# Antibody Fv design against a Microcystis transposase helix-turn-helix protein

Target sequence: MEKAYSFRFYPTPEQESLLRRTLGCVRLVYNKALHLRTQAWYERQERVGYAQTSSMLTEWKKQEELNFLNEVSCVPLQQGLRHLQTAFTNFFAGRK

Starting Fv: VH: EVQLVQSGAEVKKPGSSVKVSCKASGGNFRRQNISWVRQAPGQGLEWMGGIYVFFDYTNYAQKFQGRVTITADESTSTAYMELSSLRSEDTAVYYCAREEAKKKPPEYSWGQGTLVTVSS VL: NFMLTQPHSVSESPGKTVTISCTRSSGSIGDSPVYWYQQRPGSAPTTVIYRNDKRASGVPDRFSGSIDSSSNSASLTISGLKTEDEADYYCQSIDSIYESWVFGGGTKLTVL

Predicted starting complex, target first:
């Protein structure tokens, strides 16, 4: 039962490369959605939500400049957008 | 009313760095979008970058990318702009400006400016 | 980045009306909101117009902003000019591609 505590994971070069690309894509998607949502709010007083950013992610994957987003799992990309939604929920609620 | 009070004037040598502070009083610091704008003598306004405080999200003008760092300290309600590798062309008055968009109408404030002189 | 072009200077007599133009070089003026700033000599700027045509708090209603898509420009109009309106005026918009502010070159308003 306790052997799991002593094991270390050493990714192969190929696994490390995929992990780095996935984290880069998550960062890109998160920042792109953050930019759109903050600009909508500060410039236009409009609330863009998770459903809208999730829909935009689908459209971004169709663009030639961004179709590399299809090379990684969609799960971490969508989780990034959910994390962003939590941040905006806290922002509007005044929570720290 | 929110006031922005900046740190005092500085004289710097080429190659050094400067860090200008911008302390906000009043308002909700976390909800502020704070920008840094400079003005060289006799010249117009030039945007350097900004921070959405709540999200800790910074944008930098491409001209300053790699030389400028913008941060915010919520515990002191203070924003900072640090410009490294100073040159004589960086001699300017540096302003902070803020927007708190939640209020209606939005509130806008400018700091008093900080003169940074870069001379050998 | 696009550029915002303003006349270098304008002048007009007290009580009259002046309009300061701000023309965008590429893309549409309507793609991003336009802001206007007033800077009196020796002072920090103040925000006078936000989101194209809305006055900032405390700004007199003789200041107004507008957008003209046909000329790809924004305008600041000041009616009932007062000597205290003598200042430099800057337009500003946002380049959404580069996430950056773009300022116009500024206009010196002289009230004779």
């Amino acid at each position: 039962m306790e052997k799991a505590y002593s094991f270390r994971f050493y990714p192969t070069p190929e696994q490390e490369s995929l992990l780095r690309r996935t984290l880069g894509c998550v960062r890109l998607v998160y920042n792109k959605a953050l930019h759109l949502r903050t600009q909508a709010w500060y410039e236009r007083q409009e609330r863009v939500g998770y459903a809208q950013t999730s829909s935009m992610l689908t459209e971004w994957k169709k663009q030639e400049e961004l179709n590399f987003l299809n090379e990684v799992s969609c799960v971490p990309l969508q989780q990034g957008l959910r994390h962003l939604q939590t941040a905006f929920t806290n922002f509007f609620a005044g929570r720290k | 009313e929110v006031q922005l009070v900046q740190s005092g004037a500085e004289v710097k040598k080429p190659g050094s760095s400067v860090k200008v502070s911008c302390k906000a009083s009043g308002g909700n610091f976390r909800r502020q979008n704070i920008s840094w704008v400079r003005q060289a003598p006799g010249q117009g306004l030039e945007w350097m970058g900004g921070i959405y405080v709540f999200f800790d999200y910074t944008n930098y003008a491409q001209k300053f990318q790699g030389r400028v760092t913008i941060t915010a300290d919520e515990s002191t309600s203070t924003a900072y702009m640090e410009l490294s590798s100073l040159r004589s062309e960086d001699t300017a008055v540096y302003y902070c400006a803020r927007e708190e968009a939640k209020k209606k109408p939005p509130e806008y404030s400018w700091g008093q400016g900080t003169l940074v002189t870069v001379s050998s | 980045n696009f550029m915002l072009t303003q006349p270098h200077s304008v002048s007009e007599s007290p009580g009259k009306t002046v309009t300061i133009s701000c023309t965008r070089s590429s893309g549409s003026i309507g793609d991003s909101p336009v802001y206007w700033y007033q800077q009196r000599p020796g002072s920090a700027p103040t925000t006078v117009i936000y989101r194209n045509d809305k006055r900032a708090s405390g700004v007199p209603d003789r200041f107004s902003g507008s957008i003209d898509s046909s000329s790809n420009s924004a305008s600041l109009t000041i009616s009932g000019l007062k000597t205290e309106d003598e200042a430099d005026y800057y337009c500003q918009s946002i380049d959404s591609i580069y996430e950056s502010w773009v300022f116009g070159g500024g206009t010196k308003l002289t009230v004779l």

The target is a Microcystis protein annotated as containing a putative transposase helix-turn-helix domain, and the sequence shown may be only one domain of it. The site comprises a helical stretch from L34 to R44, the loop residue Q45, a second helical stretch from A87 to A93, and the G94–K96 loop. Numbering is sequential along each chain rather than by an antibody scheme.

In the starting design, heavy-chain Y52, F54, F55 and Y57 cover a largely nonpolar surface that includes target L34, T38, Y42 and F91. Heavy-chain R30 and R31 form hydrogen bonds to the target backbone, while the light chain meets target H35, E43 and Q45.

All structures and binding outcomes here are predictions, untested by experiment. Each mutant is made from and compared with the parent, meaning the best design up to that point.

## The surfaces around target E43 and F91

Light-chain Y35->L/R51->E is predicted to be harmful. In the parent, light-chain R51 rests against target E43 and Q45, and light-chain Y35 grazes target Y42 and E43. The mutant cannot be placed reliably on the target. A glutamate beside target E43 could be repelled, but that effect cannot be separated from the loss of the tyrosine.

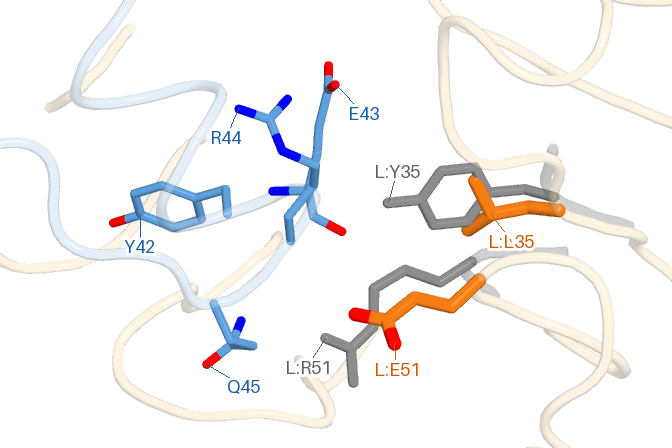
Light-chain Y35->L/R51->E laid onto the parent's pose, with old side chains in gray, new ones in orange, and target Y42, E43, R44 and Q45 in blue. Each close-up shows one of several predicted models, with close polar atoms joined by dashes; a bond that most other predictions lack is treated as absent in the text.

With heavy-chain N33->H/F55->I, predicted affinity decreases. Heavy-chain N33 lies against target Y42, while heavy-chain F55 spans both helical stretches, touching target L34, T38, A87, F88 and F91. No dependable binding mode emerges for the mutant. A smaller, branched isoleucine may fill that broad patch poorly, though the histidine could also be responsible.

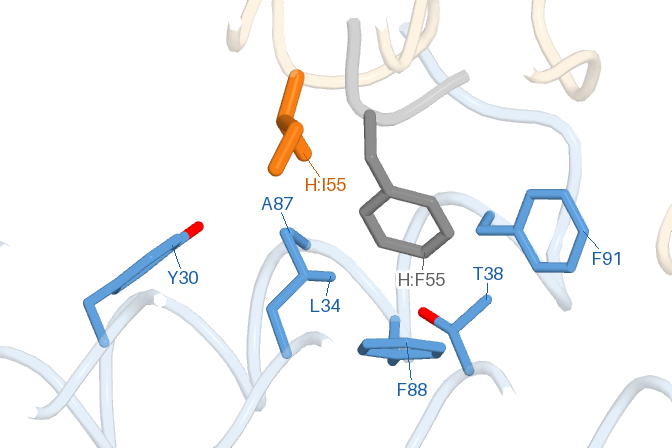
Heavy-chain F55->I among target L34, T38, A87, F88 and F91.

Heavy-chain E99->R is predicted to be helpful, and this mutant becomes the parent. The original glutamate in CDR-H3 leans on target Y42, whereas the arginine forms a salt bridge with target E43. Light-chain Y35 also gains a hydrogen bond to that carboxylate. The likely benefit is that a long, positive side chain now complements an acidic part of the target.

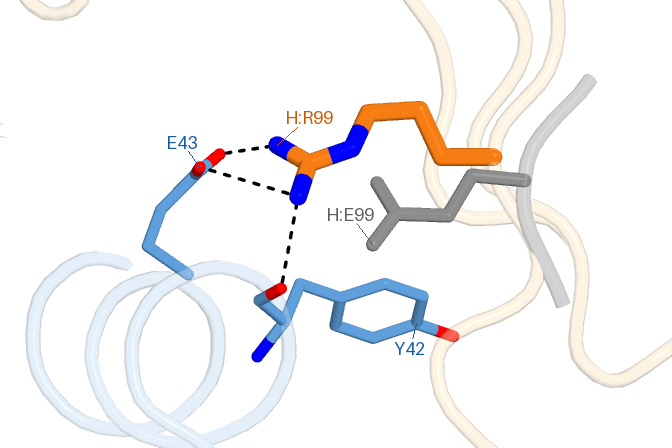
Heavy-chain E99->R beside target Y42 and E43.

Heavy-chain R99->P is predicted to be damaging. Proline gives up the salt bridge and makes no consistent contact of its own. Heavy-chain A101 also loses its packing against target W41 and Y42, and heavy-chain Y57 loses target H35. These wider losses suggest that the rigid proline alters the shape of the loop as well as removing its charge.

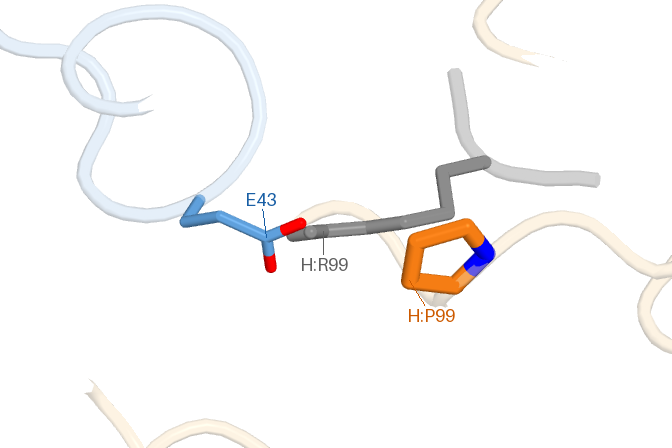
Heavy-chain R99->P near target E43, with the parent laid onto the mutant's pose.

Predicted affinity decreases sharply for heavy-chain R99->Y. The arginine that pairs with target E43 is gone, and the complex can no longer be modelled with confidence. Tyrosine is large and can donate a hydrogen bond, so those properties alone seem insufficient here. The charge and flexible reach of arginine probably both count.

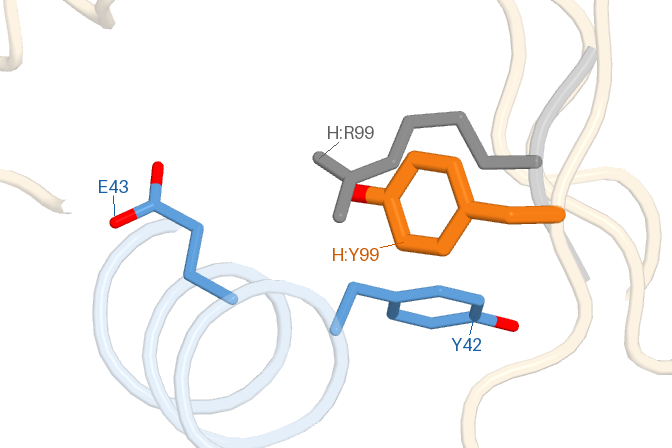
Heavy-chain R99->Y with target Y42 and E43.

## The rim near target Q45, K96 and H35

The mutant combining heavy-chain Q32->I/F54->Y with light-chain P33->H/R51->Y is predicted to be harmful. Heavy-chain Y54 keeps the packing on target N90 and F91, reaches target K96 and bonds to the backbone of target A87. Light-chain H33 and Y51 trade packing for hydrogen bonds, to the target E43 backbone and target Q45 respectively. Heavy-chain position 32 only skims target Y42 either way. The contacts do not explain the decline, and they show that extra hydrogen bonds need not improve a design.

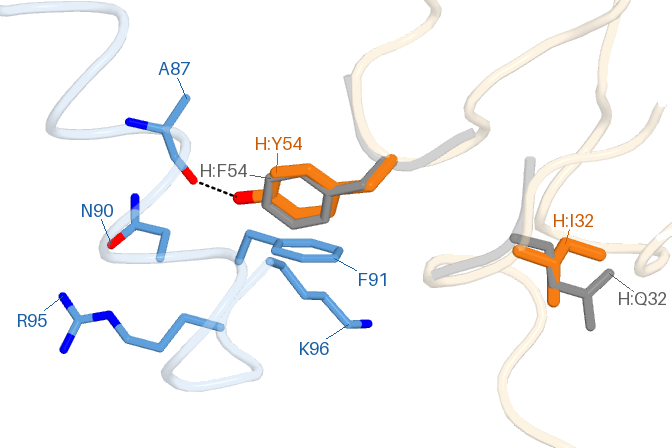
Heavy-chain Q32->I/F54->Y with target A87, N90, F91, R95 and K96.

Light-chain R51->S is predicted to be harmless but brings no gain, so the parent keeps its arginine. The short serine in CDR-L2 gives up packing against target E43 and Q45, retaining only a faint touch on the former. That packing apparently contributes little.

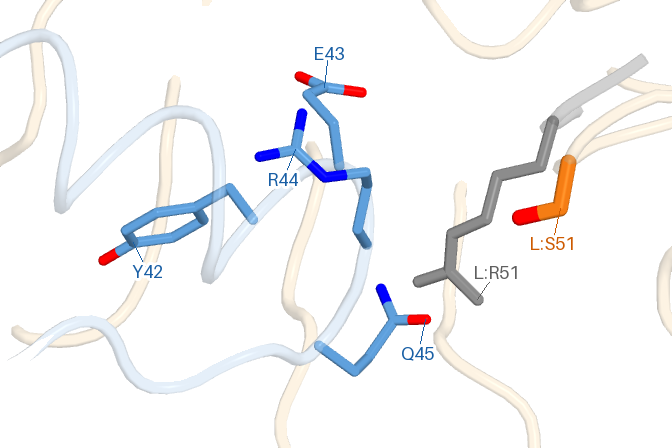
Light-chain R51->S facing target Y42, E43, R44 and Q45.

For heavy-chain Y57->M/R99->E with light-chain I94->R/E99->D, predicted affinity decreases. Heavy-chain M57 still covers target L34 and H35, exchanging target N31 for T38. Target E43 loses its bonds to heavy-chain R99 and light-chain Y35 but gains a salt bridge from light-chain R94. Light-chain D99 bonds to target H35 and Q39 while bringing negative charge close to target E43. Undoing the earlier arginine mutation is a plausible cost, and the replacement salt bridge does not rescue this combination.

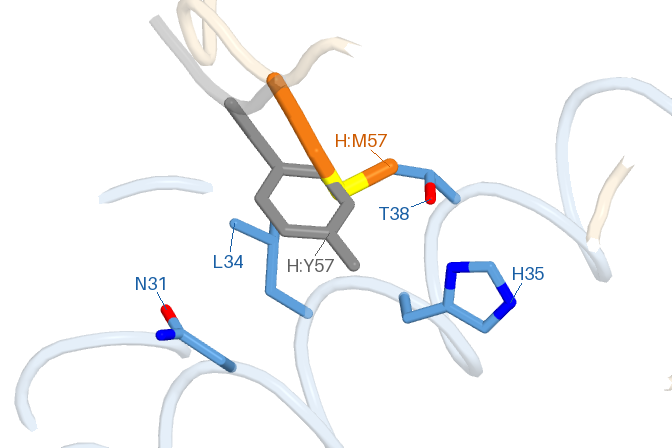
Heavy-chain Y57->M against target N31, L34, H35 and T38.

## CDR-H2 and the patch at target T38 and Y42

Heavy-chain Y52->F/F55->M is predicted to be severely damaging. In the parent, heavy-chain Y52 lies on target T38 and Y42 and forms a hydrogen bond with target Q39. Phenylalanine lacks the hydroxyl for that bond, and methionine removes the flat ring that bridges the helices. Both mutations look conservative, yet together they leave no trustworthy pose, and their separate shares are unknown.

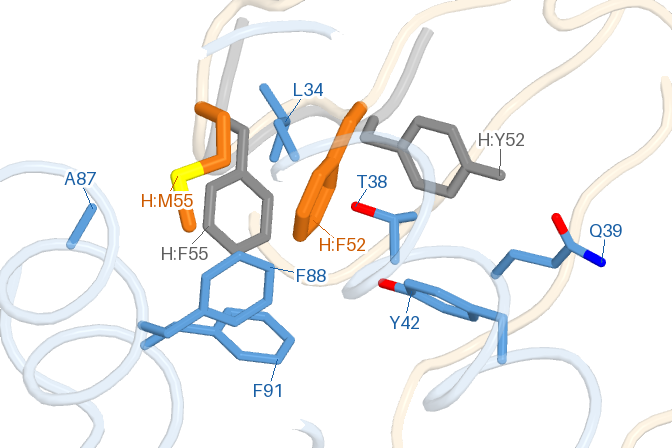
Heavy-chain Y52->F/F55->M with target L34, T38, Q39, Y42, F88 and F91.

On its own, heavy-chain Y52->L is predicted to be harmful. Leucine touches target L34 and T38 but loses both the packing on target Y42 and the bond to target Q39. Heavy-chain Y57 also slips from target H35, and light-chain R51 from target Q45. Hydrophobicity alone seems a poor substitute for a ring with a polar tip.

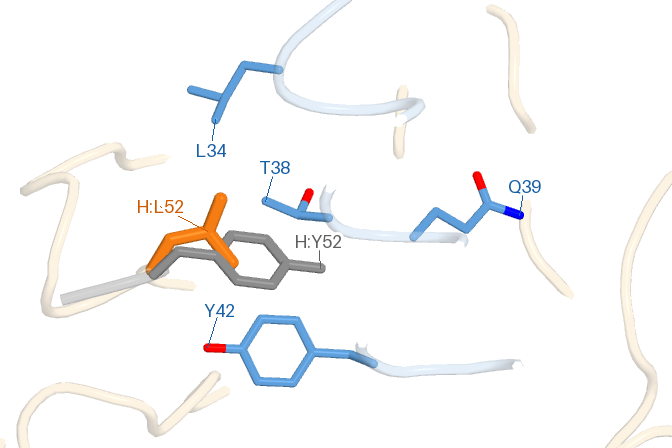
Heavy-chain Y52->L beside target L34, T38, Q39 and Y42.

Predicted affinity decreases greatly with heavy-chain R31->S/Y52->N/A101->I plus light-chain P33->H. In the parent, heavy-chain R31 engages target F91 and Y42, heavy-chain A101 sits against target W41 and Y42, and light-chain P33 meets target E43. The mutant's placement is too uncertain to read contacts from. Losing the heavy-chain Y52 ring probably hurts again, while shortening the arginine or enlarging the two small residues may add to the harm.

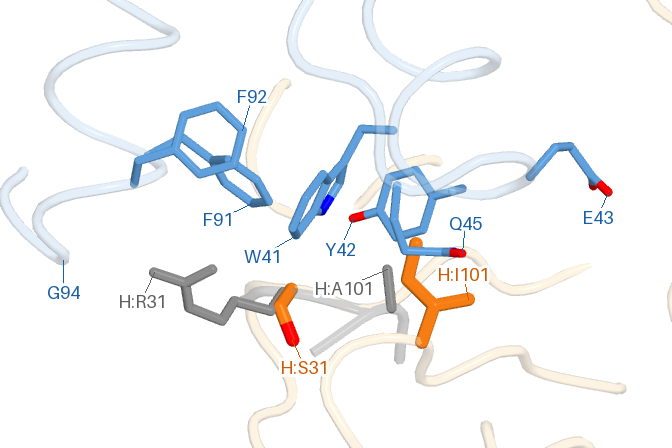
Heavy-chain R31->S/A101->I with target W41, Y42, Q45, F91 and F92.

## The helix face from target H35 to R44

Heavy-chain N33->L with light-chain S96->N is predicted to be advantageous, and both mutations are carried forward. Heavy-chain L33 keeps the contact with target Y42, offering the ring a more hydrophobic neighbor than asparagine. In CDR-L3, the serine bonds to target H35 through the backbone, whereas the asparagine can use its side-chain amide. Either change could account for the gain.

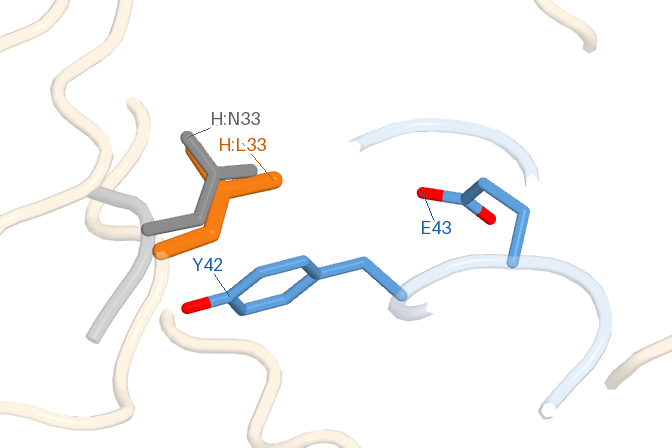
Heavy-chain N33->L next to target Y42 and E43.

With heavy-chain K102->G and light-chain S32->E/I94->P/W101->E, predicted affinity increases, making this mutant the parent. Light-chain E32 forms a salt bridge with target R44, where the serine has no lasting contact. Light-chain P94 stays against target E43 but lets go of target Q39. Heavy-chain position 102 loses its backbone bond to target Q45 and only brushes target W41, while heavy-chain A101 picks up a backbone bond to that glutamine. Light-chain E101 replaces a tryptophan with no stable contact and sits near target E43, which looks unfavorable. The new salt bridge is an appealing explanation, but no mutation in this set is tested alone.

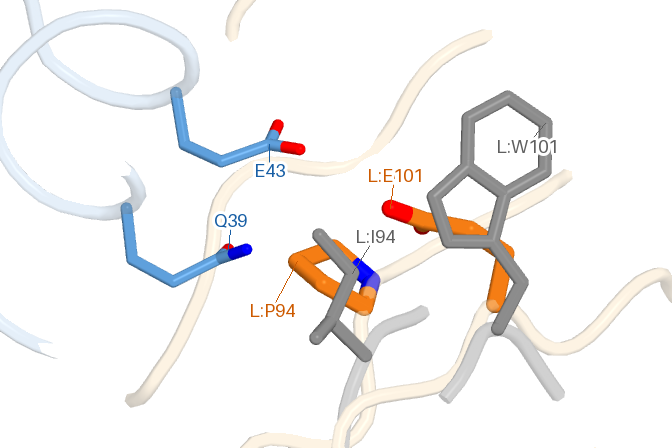
Light-chain I94->P/W101->E near target Q39 and E43.

## CDR-H1 and the stretch from target F91 to K96

Heavy-chain R31->K is predicted to be tolerated, with essentially no change, and the parent stays. Lysine preserves the backbone bond to target Y42 and the packing on target F91, but drops the hydrogen bonds to the backbone of target F91 and F92. Those bonds appear dispensable when a long, positive side chain remains.

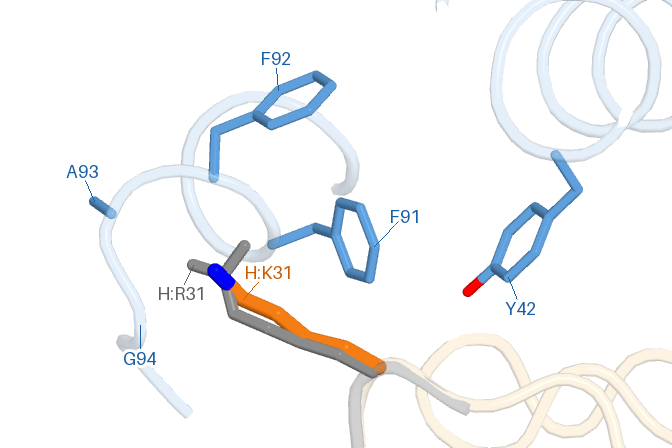
Heavy-chain R31->K with target Y42, F91, F92, A93 and G94.

Heavy-chain R30->Y/Y52->Q with light-chain R51->N/P94->H is predicted to be damaging. Heavy-chain position 30 shifts from target R95 and K96 to G94. Heavy-chain Q52 bonds to target T38 but loses target Y42 and Q39, and light-chain N51 loses the arginine's already marginal contacts. Light-chain H94 leaves target E43 for Q39 and bonds to target H35, while light-chain N96 loses its own bond to that histidine. The bond from heavy-chain A101 to target Q45 also disappears. Removing heavy-chain Y52 is a likely contributor, given the result with leucine.

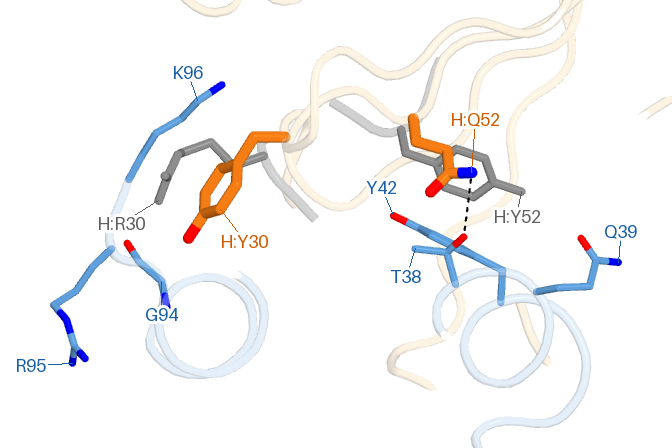
Heavy-chain R30->Y/Y52->Q with target T38, Q39, Y42, G94, R95 and K96.

Heavy-chain R30->F/R31->I/F54->V/A101->M is predicted to be very harmful. The mutations strip out two arginines that bond to the target backbone, shrink the side chain on target N90 and F91, and enlarge the one beside target Y42. No convincing complex results. Hydrophobic side chains may be poor partners for this exposed backbone, although lost packing or crowding could matter as much.

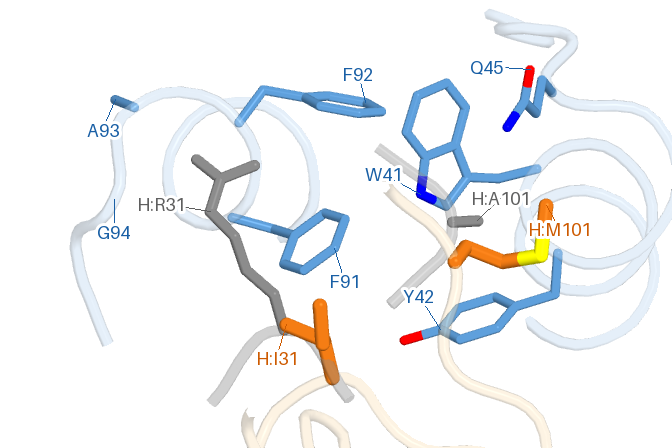
Heavy-chain R31->I/A101->M with target W41, Y42, Q45, F91 and F92.

For heavy-chain Q32->R/F54->W with light-chain P33->Q/N96->S, predicted affinity decreases steeply. Heavy-chain W54 extends beyond target N90 and F91 onto G94, R95 and K96, while heavy-chain position 32 still hardly reaches target Y42. Light-chain Q33 loosens the contact with target E43, and light-chain S96 returns to a backbone bond with target H35. Elsewhere, heavy-chain R30 loses its bond to target R95, heavy-chain A101 its bond to target Q45, and light-chain E32 its salt bridge to target R44. The bulky tryptophan or the lost proline may shift the Fv enough to break these links.

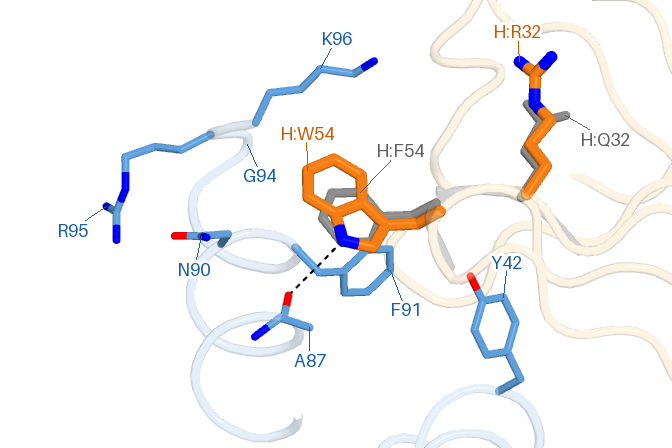
Heavy-chain Q32->R/F54->W with target Y42, N90, F91, G94, R95 and K96.

## The whole interface

The best design carries heavy-chain N33->L/E99->R/K102->G and light-chain S32->E/I94->P/S96->N/W101->E. It is predicted to be far better than the starting Fv, and its interface is modelled with confidence.

Best design: VH: EVQLVQSGAEVKKPGSSVKVSCKASGGNFRRQLISWVRQAPGQGLEWMGGIYVFFDYTNYAQKFQGRVTITADESTSTAYMELSSLRSEDTAVYYCARREAGKKPPEYSWGQGTLVTVSS VL: NFMLTQPHSVSESPGKTVTISCTRSSGSIGDEPVYWYQQRPGSAPTTVIYRNDKRASGVPDRFSGSIDSSSNSASLTISGLKTEDEADYYCQSPDNIYESEVFGGGTKLTVL

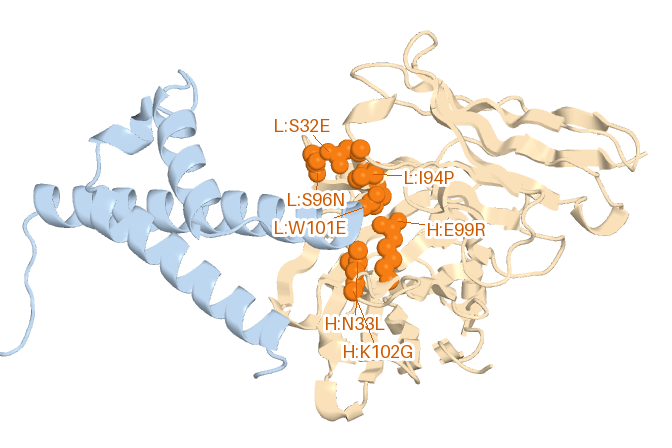
The final complex, with the target in pale blue, the Fv in pale orange, and side chains that differ from the start as orange spheres.

The predictions favor an aromatic core flanked by complementary charges. Single mutations give the clearest support to arginine at heavy-chain 99, paired with target E43, and tyrosine at heavy-chain 52, against target T38, Q39 and Y42. Phenylalanines at heavy-chain 54 and 55 complete the core around target F91, although the evidence for them comes only from combined mutations.

With the same caveat, the favored surroundings are leucine at heavy-chain 33 and a small residue at heavy-chain 101 beside target Y42, and arginine at heavy-chain 30 for the target R95 backbone. On the light chain, they are glutamate at 32 for target R44, proline at 33 and tyrosine at 35 for target E43, and asparagine at 96 for target H35. Heavy-chain 31 accepts arginine or lysine, and light-chain 51 can shrink to serine.

The predictions argue against glutamate, proline or tyrosine at heavy-chain 99, and against replacing the CDR-H2 rings with nonaromatic side chains. They also caution against adding bulk or hydrogen bonds at the rim without checking that the existing contacts survive.